Researcher: The target is a hemerythrin-like domain-containing protein from Nitrosomonadales: MRLQWSDSLSIGNAQMDSDHRNLLGIMSTVEHALRSGNGQILSQTFQRLVDGVGIHFANEERLAKTIDLPFDNHRKMNLYLQQELEHMRIELDAKNGVWSDGAIEHFSHCLKNWMAAHIGRDERLLKPALTAQPYDLKP

The starting design is a 68-residue minibinder: MTIEEIFEEELKKLEKLKPKMSKDKFSKNKKELNSIYEKFKKFEDEFSEMLFSFRAARFMFKVYRAVD

Here is the predicted structure of the unmutated complex.
């Protein structure tokens, strides 16, 4: 998966698709900042990622509540992921943006895998409700 | 990818860094990576691979920081 939106990534919900598109854009800017070696830009763009993930997780919870989906386990996983993102921010700041090619490729691979798995998680969460009430859930 | 396959890929990356660290540091890092893997292997959650992948990524960035 590239860090680039395509229509094949749609899961049939406008808010989730919009959030996923936004996150892909932010992750792409984080990757670019990491490759450029600019530590200030890396720190700024990673903070945007942290903030964007928080907004998206709030939107997930709001949607789940609207369609009466159980969310407790998903919320616990979201909290864990937010904590790991904050720890990752600290690790990335440690070298002021100067990382080896191996570390850069490792991080890029992890972002791509994370995003692909996350979109699949949202699709699986929402799909039963969307098929039950398609016009009430479509944007 | 299975969690086992992800672990083996991360372990290979760590082993490539072995010449850049002391024998004791390599042993400690390998032990820590294995401990993380075993913690997540016990989860029966369908997304345990994603969680492990992210946690392992953070661990490996700490290792990369230490070697240069």

How does it sit?

Modeller: All structures and binding outcomes here are computed, not measured. Residues numbered above 68 are the target's; the rest are the binder's unless stated otherwise.

The binder's third helix lies along the target's helices. F47, M50, L51, F54 and F61 cover a largely hydrophobic strip running from target M77 past W114 to W99. Binder E46, R58 and R65 form salt bridges with target R124, E84 and E91, respectively.

Researcher: Classify F61L as affinity-enhancing, affinity-reducing or neutral.

Modeller: Affinity-enhancing, by prediction. This third-helix leucine keeps target E91, L92 and W99, trading M88 and A103 for F107, while binder D68 gains a salt bridge to K95. A smaller hydrophobe may settle more easily here. This becomes the working design, the base for further substitutions.

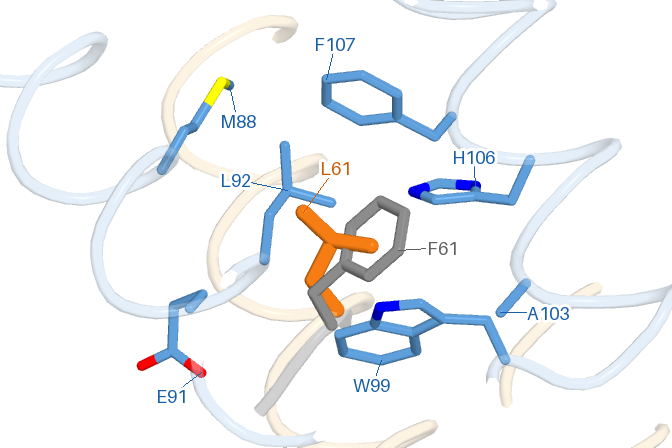
F61L among target M88, L92, W99 and F107, with the old side chain gray, the new one orange and target residues blue. In every panel, a dashed line is a polar contact in that particular model; some don't hold up in repeat predictions, and the text doesn't count them.

Researcher: State whether E46D is favourable or unfavourable for binding.

Modeller: Favourable, as modelled. In the loop before the third helix, aspartate retains the salt bridge to target R124 and also rests against R121, hydrogen bonding to its backbone. The shorter acid seems better placed to engage both arginines. E46D joins the working design.

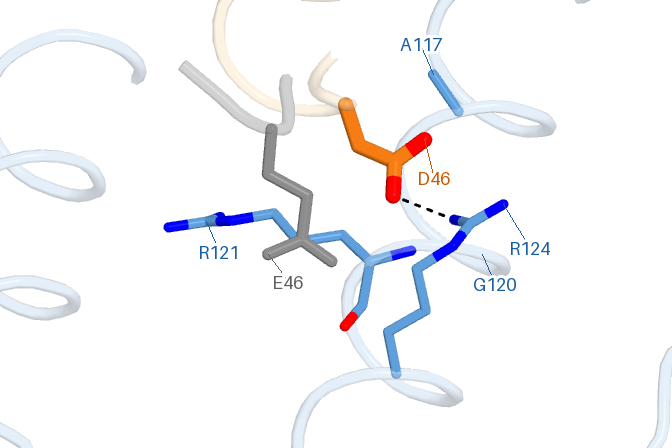
E46D near target R121 and R124, with the old binder laid onto the new pose.

Researcher: Could you say whether R58I is a favourable change?

Modeller: No, it is predicted to be strongly unfavourable. Midway along the third helix, isoleucine still touches target H87 and M88 but loses E91 and the salt bridge to E84. That acidic edge probably needs the arginine's charge and reach. R58 stays.

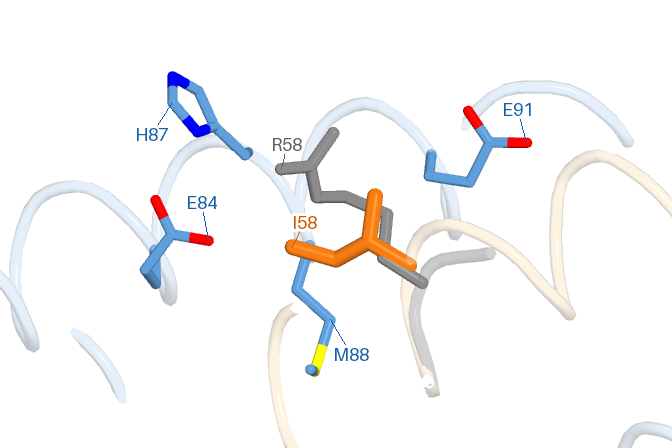
R58I beside target E84, H87, M88 and E91.

Researcher: Is the F47L design a poorer binder than the working design?

Modeller: Yes, a far poorer one in the prediction. At the start of the third helix, phenylalanine spans target M77, Y80 and L81. Leucine keeps M77 but exchanges the others for R121, suggesting that the broad ring covers this patch better.

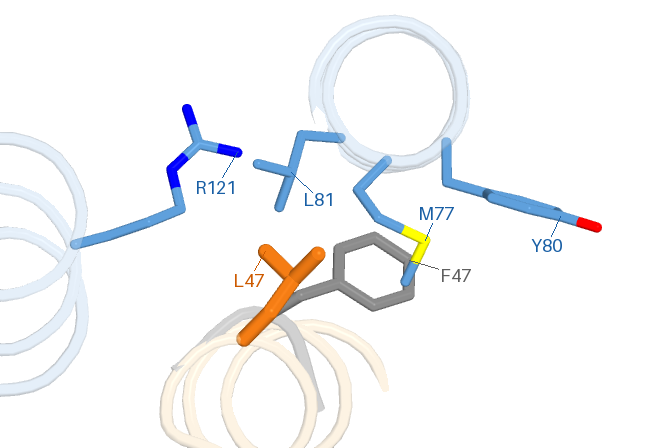
F47L with target M77, Y80, L81 and R121.

Researcher: Does F47V+R55E compromise binding?

Modeller: Yes, predicted binding suffers badly. Valine likewise gives up target Y80 and L81. Further along the helix, R55E removes a salt bridge to E84, leaving a glutamate that only grazes Y80. Either loss could be responsible.

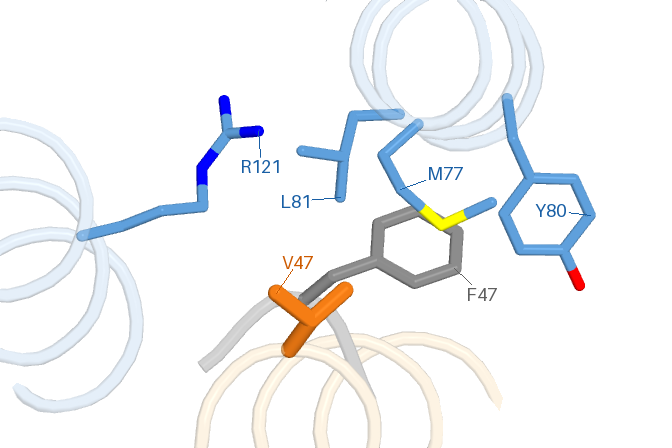
F47V with target M77, Y80, L81 and R121.

Researcher: What's the binding verdict on Y64V?

Modeller: Unfavourable: much weaker predicted binding. Near the third helix's end, tyrosine lies over target G102, A103 and H106, where small residues plausibly leave room for a flat ring. The valine design cannot be placed reliably, so its contacts are unknown.

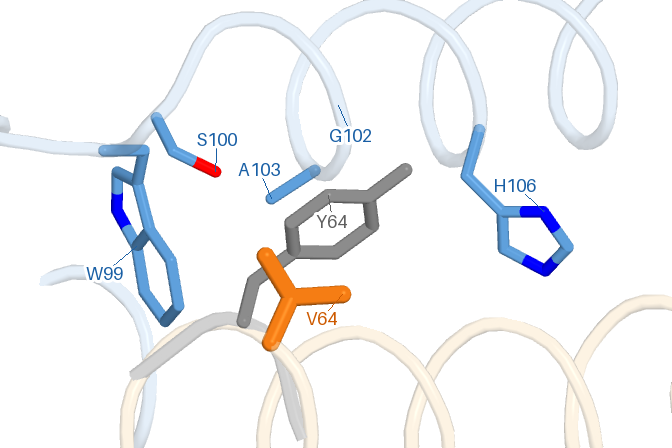
Y64V near target G102, A103 and H106.

Researcher: How would you classify D46E+K62F for affinity?

Modeller: Sharply affinity-reducing, as computed, with no dependable pose. It reverses the loop substitution and replaces a third-helix lysine lying against target E91. Since the F61L design docks with E46 present, suspicion falls on phenylalanine, which cannot complement that acid's charge.

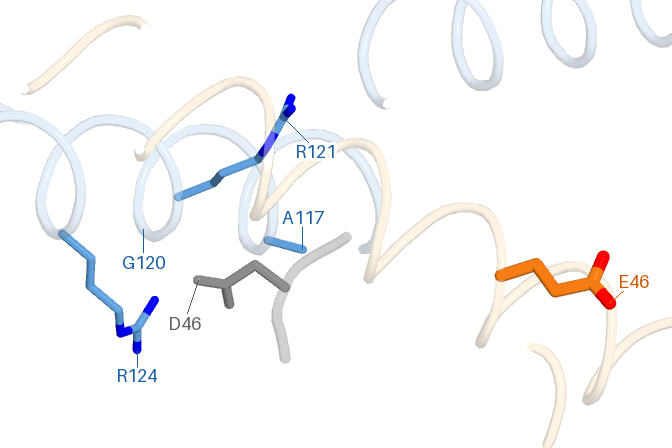
D46E near target R121 and R124, with the variant laid onto the earlier design's pose.

Researcher: Is L51F favourable or unfavourable?

Modeller: Unfavourable, the prediction says. This third-helix leucine touches target E84 in the working design, whereas phenylalanine reaches M77, Y80 and L81. Meanwhile, first-helix E9 and E10 lose their hydrogen bonds to H109 and H106. The added bulk may shift the binder at the expense of distant contacts.

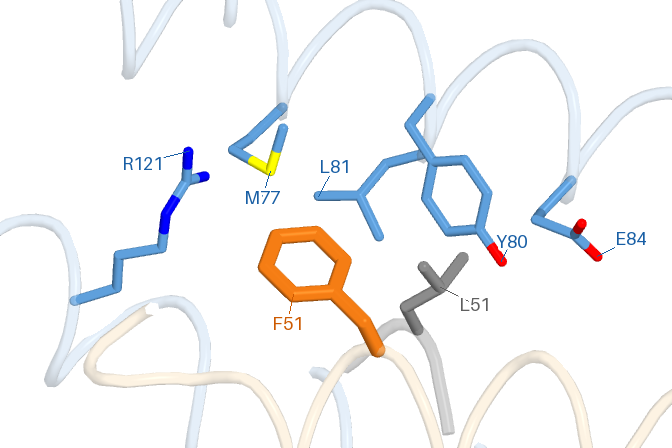
L51F among target M77, Y80, L81 and E84.

Researcher: Would E10D+L61F+Y64F be a favourable change?

Modeller: No, it is modelled as highly unfavourable, and no trustworthy pose emerges. It shortens the acid that bonds to target H106, restores the bulkier ring at 61 and removes the hydroxyl at 64. Their separate effects are unresolved.

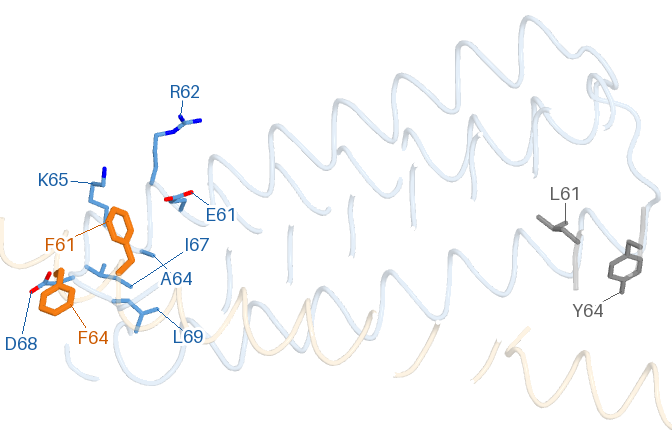
L61F+Y64F with the target's E61, R62, K65 and D68, the variant laid onto the earlier design's pose.

Researcher: Is I6A+K62N+D68M a poorer binder than the working design?

Modeller: Yes, it is expected to be far poorer. Beforehand, first-helix I6 brushes target N113, K62 meets E91, and terminal D68 pairs with K95 and hydrogen bonds to S100. Removing those charges may matter, but the new placement is too uncertain to tell.

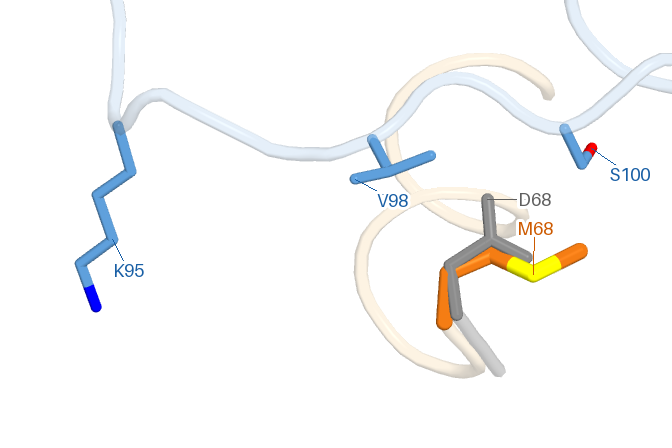
D68M near target K95, V98 and S100.

Researcher: Does S53V+R65Y compromise binding?

Modeller: Yes, severely, as predicted. On the third helix, valine sits more snugly against target N113 and W114 than serine does. Tyrosine, however, keeps only K95, giving up A94, W99 and the E91 salt bridge, and binder L61 loses E91 and L92. Those losses probably outweigh the added packing.

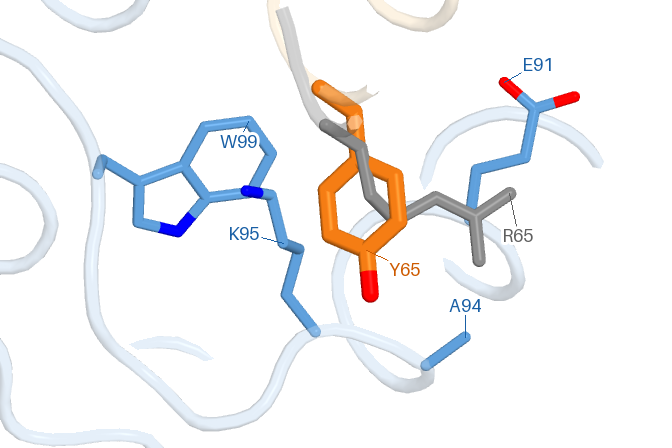
R65Y beside target E91, A94, K95 and W99.

Researcher: What's the verdict on E9D+F47Q+A57R?

Modeller: Unfavourable: far weaker computed binding. The shortened D9 no longer reaches target H109. Q47 hydrogen bonds to R121 but leaves Y80 and L81, while third-helix R57 keeps alanine's contacts with H106 and C110. The visible losses point toward positions 9 and 47 without isolating either.

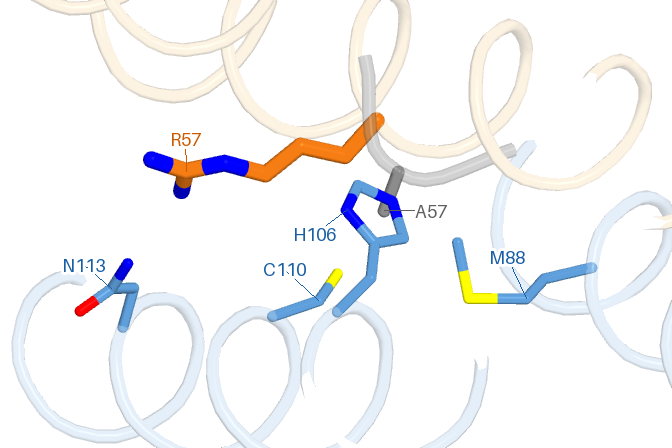
A57R among target M88, H106, C110 and N113.

Researcher: Classify the effect of A57T+D68Y on affinity.

Modeller: Strongly affinity-reducing in the model. Threonine adds contacts with target M88 and F107, while tyrosine merely leans on S100, losing the hydrogen bond there and the K95 salt bridge. Crowding at 57 or the missing terminal charge could explain it.

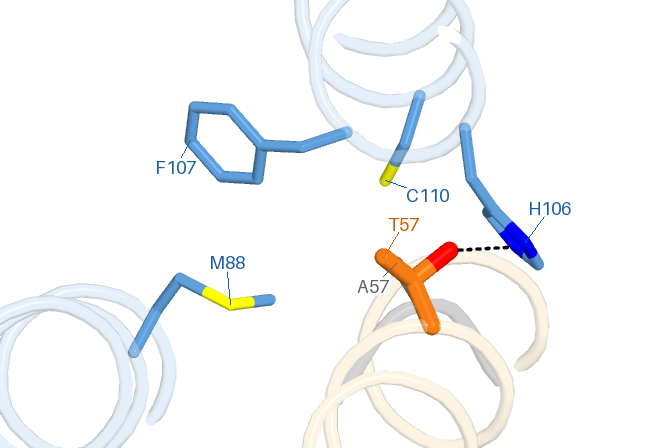
A57T among target M88, H106, F107 and C110.

Researcher: State whether F54D+Y64M+R65K is favourable or unfavourable.

Modeller: Very unfavourable by prediction, and the pose changes. F54, central to the third helix, contacts target L85, M88 and W114, among others; aspartate instead hydrogen bonds to H109 and N113. M64 finds no stable partner, and K65 sits near the like-charged K95. An acid probably suits that hydrophobic centre poorly, though all three may contribute.

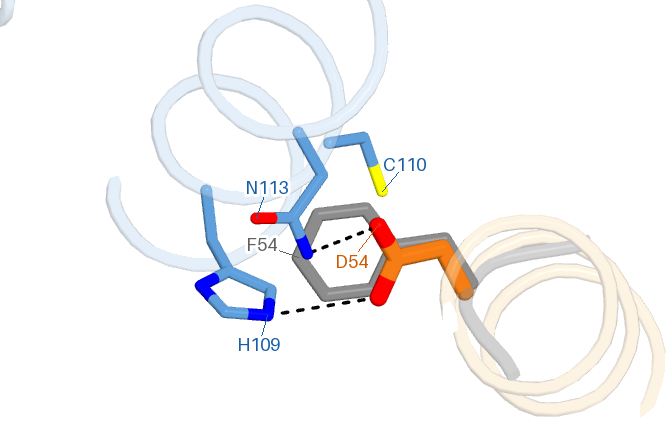
F54D near target H109, C110 and N113, with the old binder laid onto the new pose.

Researcher: Could you say whether I6L+M50E is favourable?

Modeller: Yes, predicted binding improves greatly. Third-helix E50 preserves methionine's packing against target L81, W114, A117 and H118, adding hydrogen bonds to W114 and H118 and a salt bridge to R121. These polar partners seem well arranged for a carboxylate. L6 also settles against N113, so neither takes sole credit. Both enter the working design, even though F47 loses Y80 and L81.

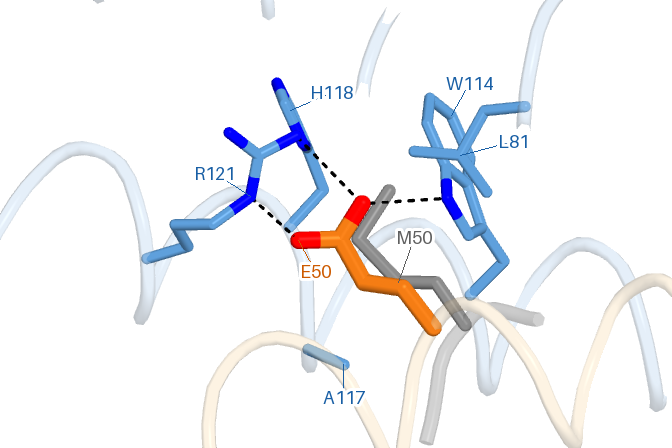
M50E among target L81, W114, H118 and R121.

Researcher: Is Y64E+R65S+D68R a poorer binder than that working design?

Modeller: Yes, much poorer, as modelled. E64 retains only target A103, S65 loses the E91 salt bridge, and R68 bonds to the V98 backbone instead of S100. Binder L61 also leaves E91 and L92, suggesting that this whole end loosens.

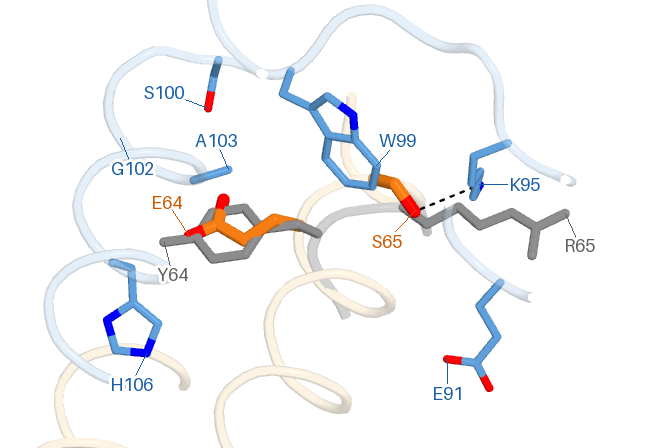
Y64E+R65S near target E91, K95, W99, A103 and H106.

Researcher: Does K13E+D45N+F54L compromise binding?

Modeller: No, it is a predicted improvement. First-helix E13 touches target H106 as lysine does, loop residue N45 begins to skim N73 and M77, and L54 keeps all of phenylalanine's partners. Elsewhere, E9 gains a hydrogen bond to N113, and D46 and F47 reach L125. The substituted residues' own contacts do not explain the gain. All three carry forward.

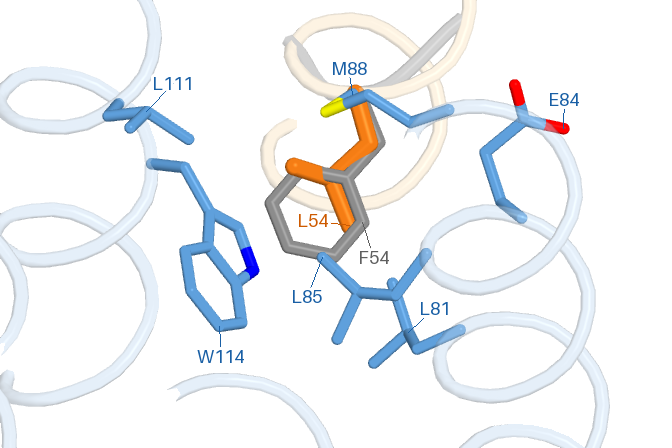
F54L among target L81, E84, L85, M88 and W114.

Researcher: What's the binding verdict on E10L+S27E+A57G?

Modeller: Indifferent: no real change is predicted. L10 trades the hydrogen bond to target H106 for packing against C110, and glycine has only a faint hold on alanine's partners, F107 and C110. Second-helix position 27 makes no lasting contact either way. Gains and losses may cancel, and the working design stands.

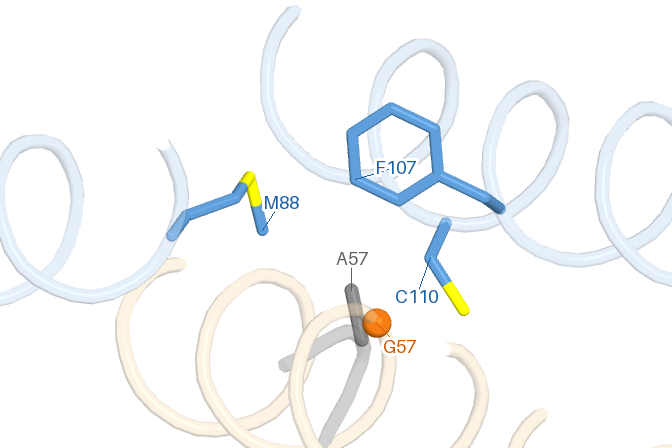
A57G beside target M88, F107 and C110.

Researcher: Classify E10L+K25F as enhancing, reducing or neutral.

Modeller: Affinity-reducing, by prediction. L10 again swaps target H106 for C110, while second-helix position 25 has no consistent target partner before or after. The contacts do not explain why this fares worse than the other E10L design. Neither substitution is kept.

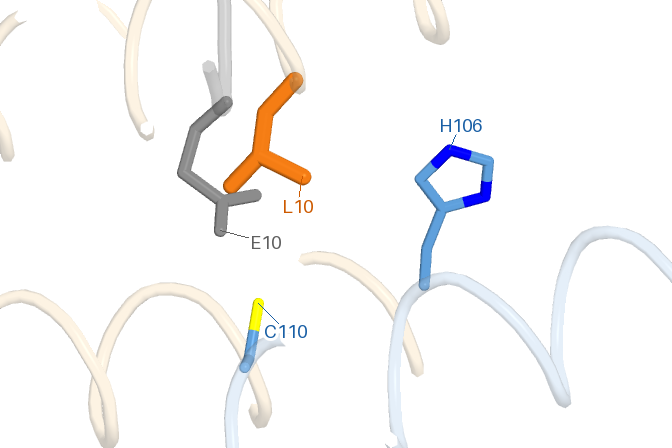
E10L beside target H106 and C110.

Researcher: Which design is best overall?

Modeller: The one carrying I6L+K13E+D45N+E46D+M50E+F54L+F61L. It is predicted to bind far better than the start, with a confidently modelled interface: MTIEELFEEELKELEKLKPKMSKDKFSKNKKELNSIYEKFKKFENDFSEELFSLRAARFMLKVYRAVD

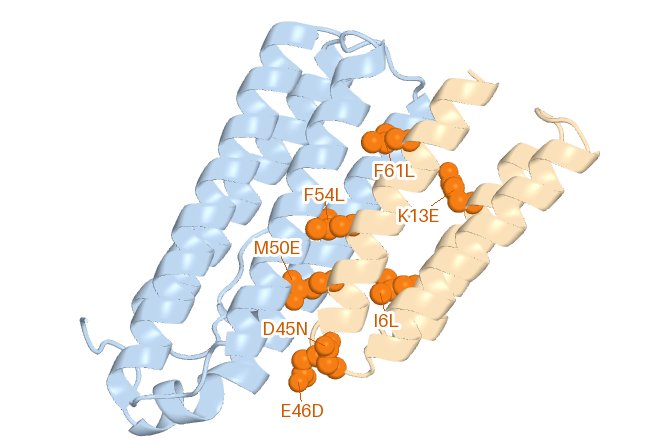
The whole final complex, with the target pale blue, the binder pale orange and side chains differing from the start as orange spheres.

Researcher: What does this target want from a binder?

Modeller: The predictions favour a helix with well-fitted hydrophobic side chains: phenylalanine at 47 against target M77, leucines at 51, 54 and 61 along the strip from Y80 to W99, a small residue at 57 over C110, and tyrosine at 64 over G102 and A103.

Around these, they favour matched charges: D46 facing target R124, E50 engaging W114, H118 and R121, and arginines at 58 and 65 facing E84 and E91. Binder E9, E10 and D68 add peripheral hydrogen bonds. Support for several of these choices, including 50, 54, 57 and 65, comes only from combined substitutions.

They argue against shrinking the rings at 47 and 64, putting phenylalanine at 51, 61 or 62, replacing either salt-bridging arginine, or placing an acid at 54. A charge within the interface appears to pay off where the target supplies polar partners for it.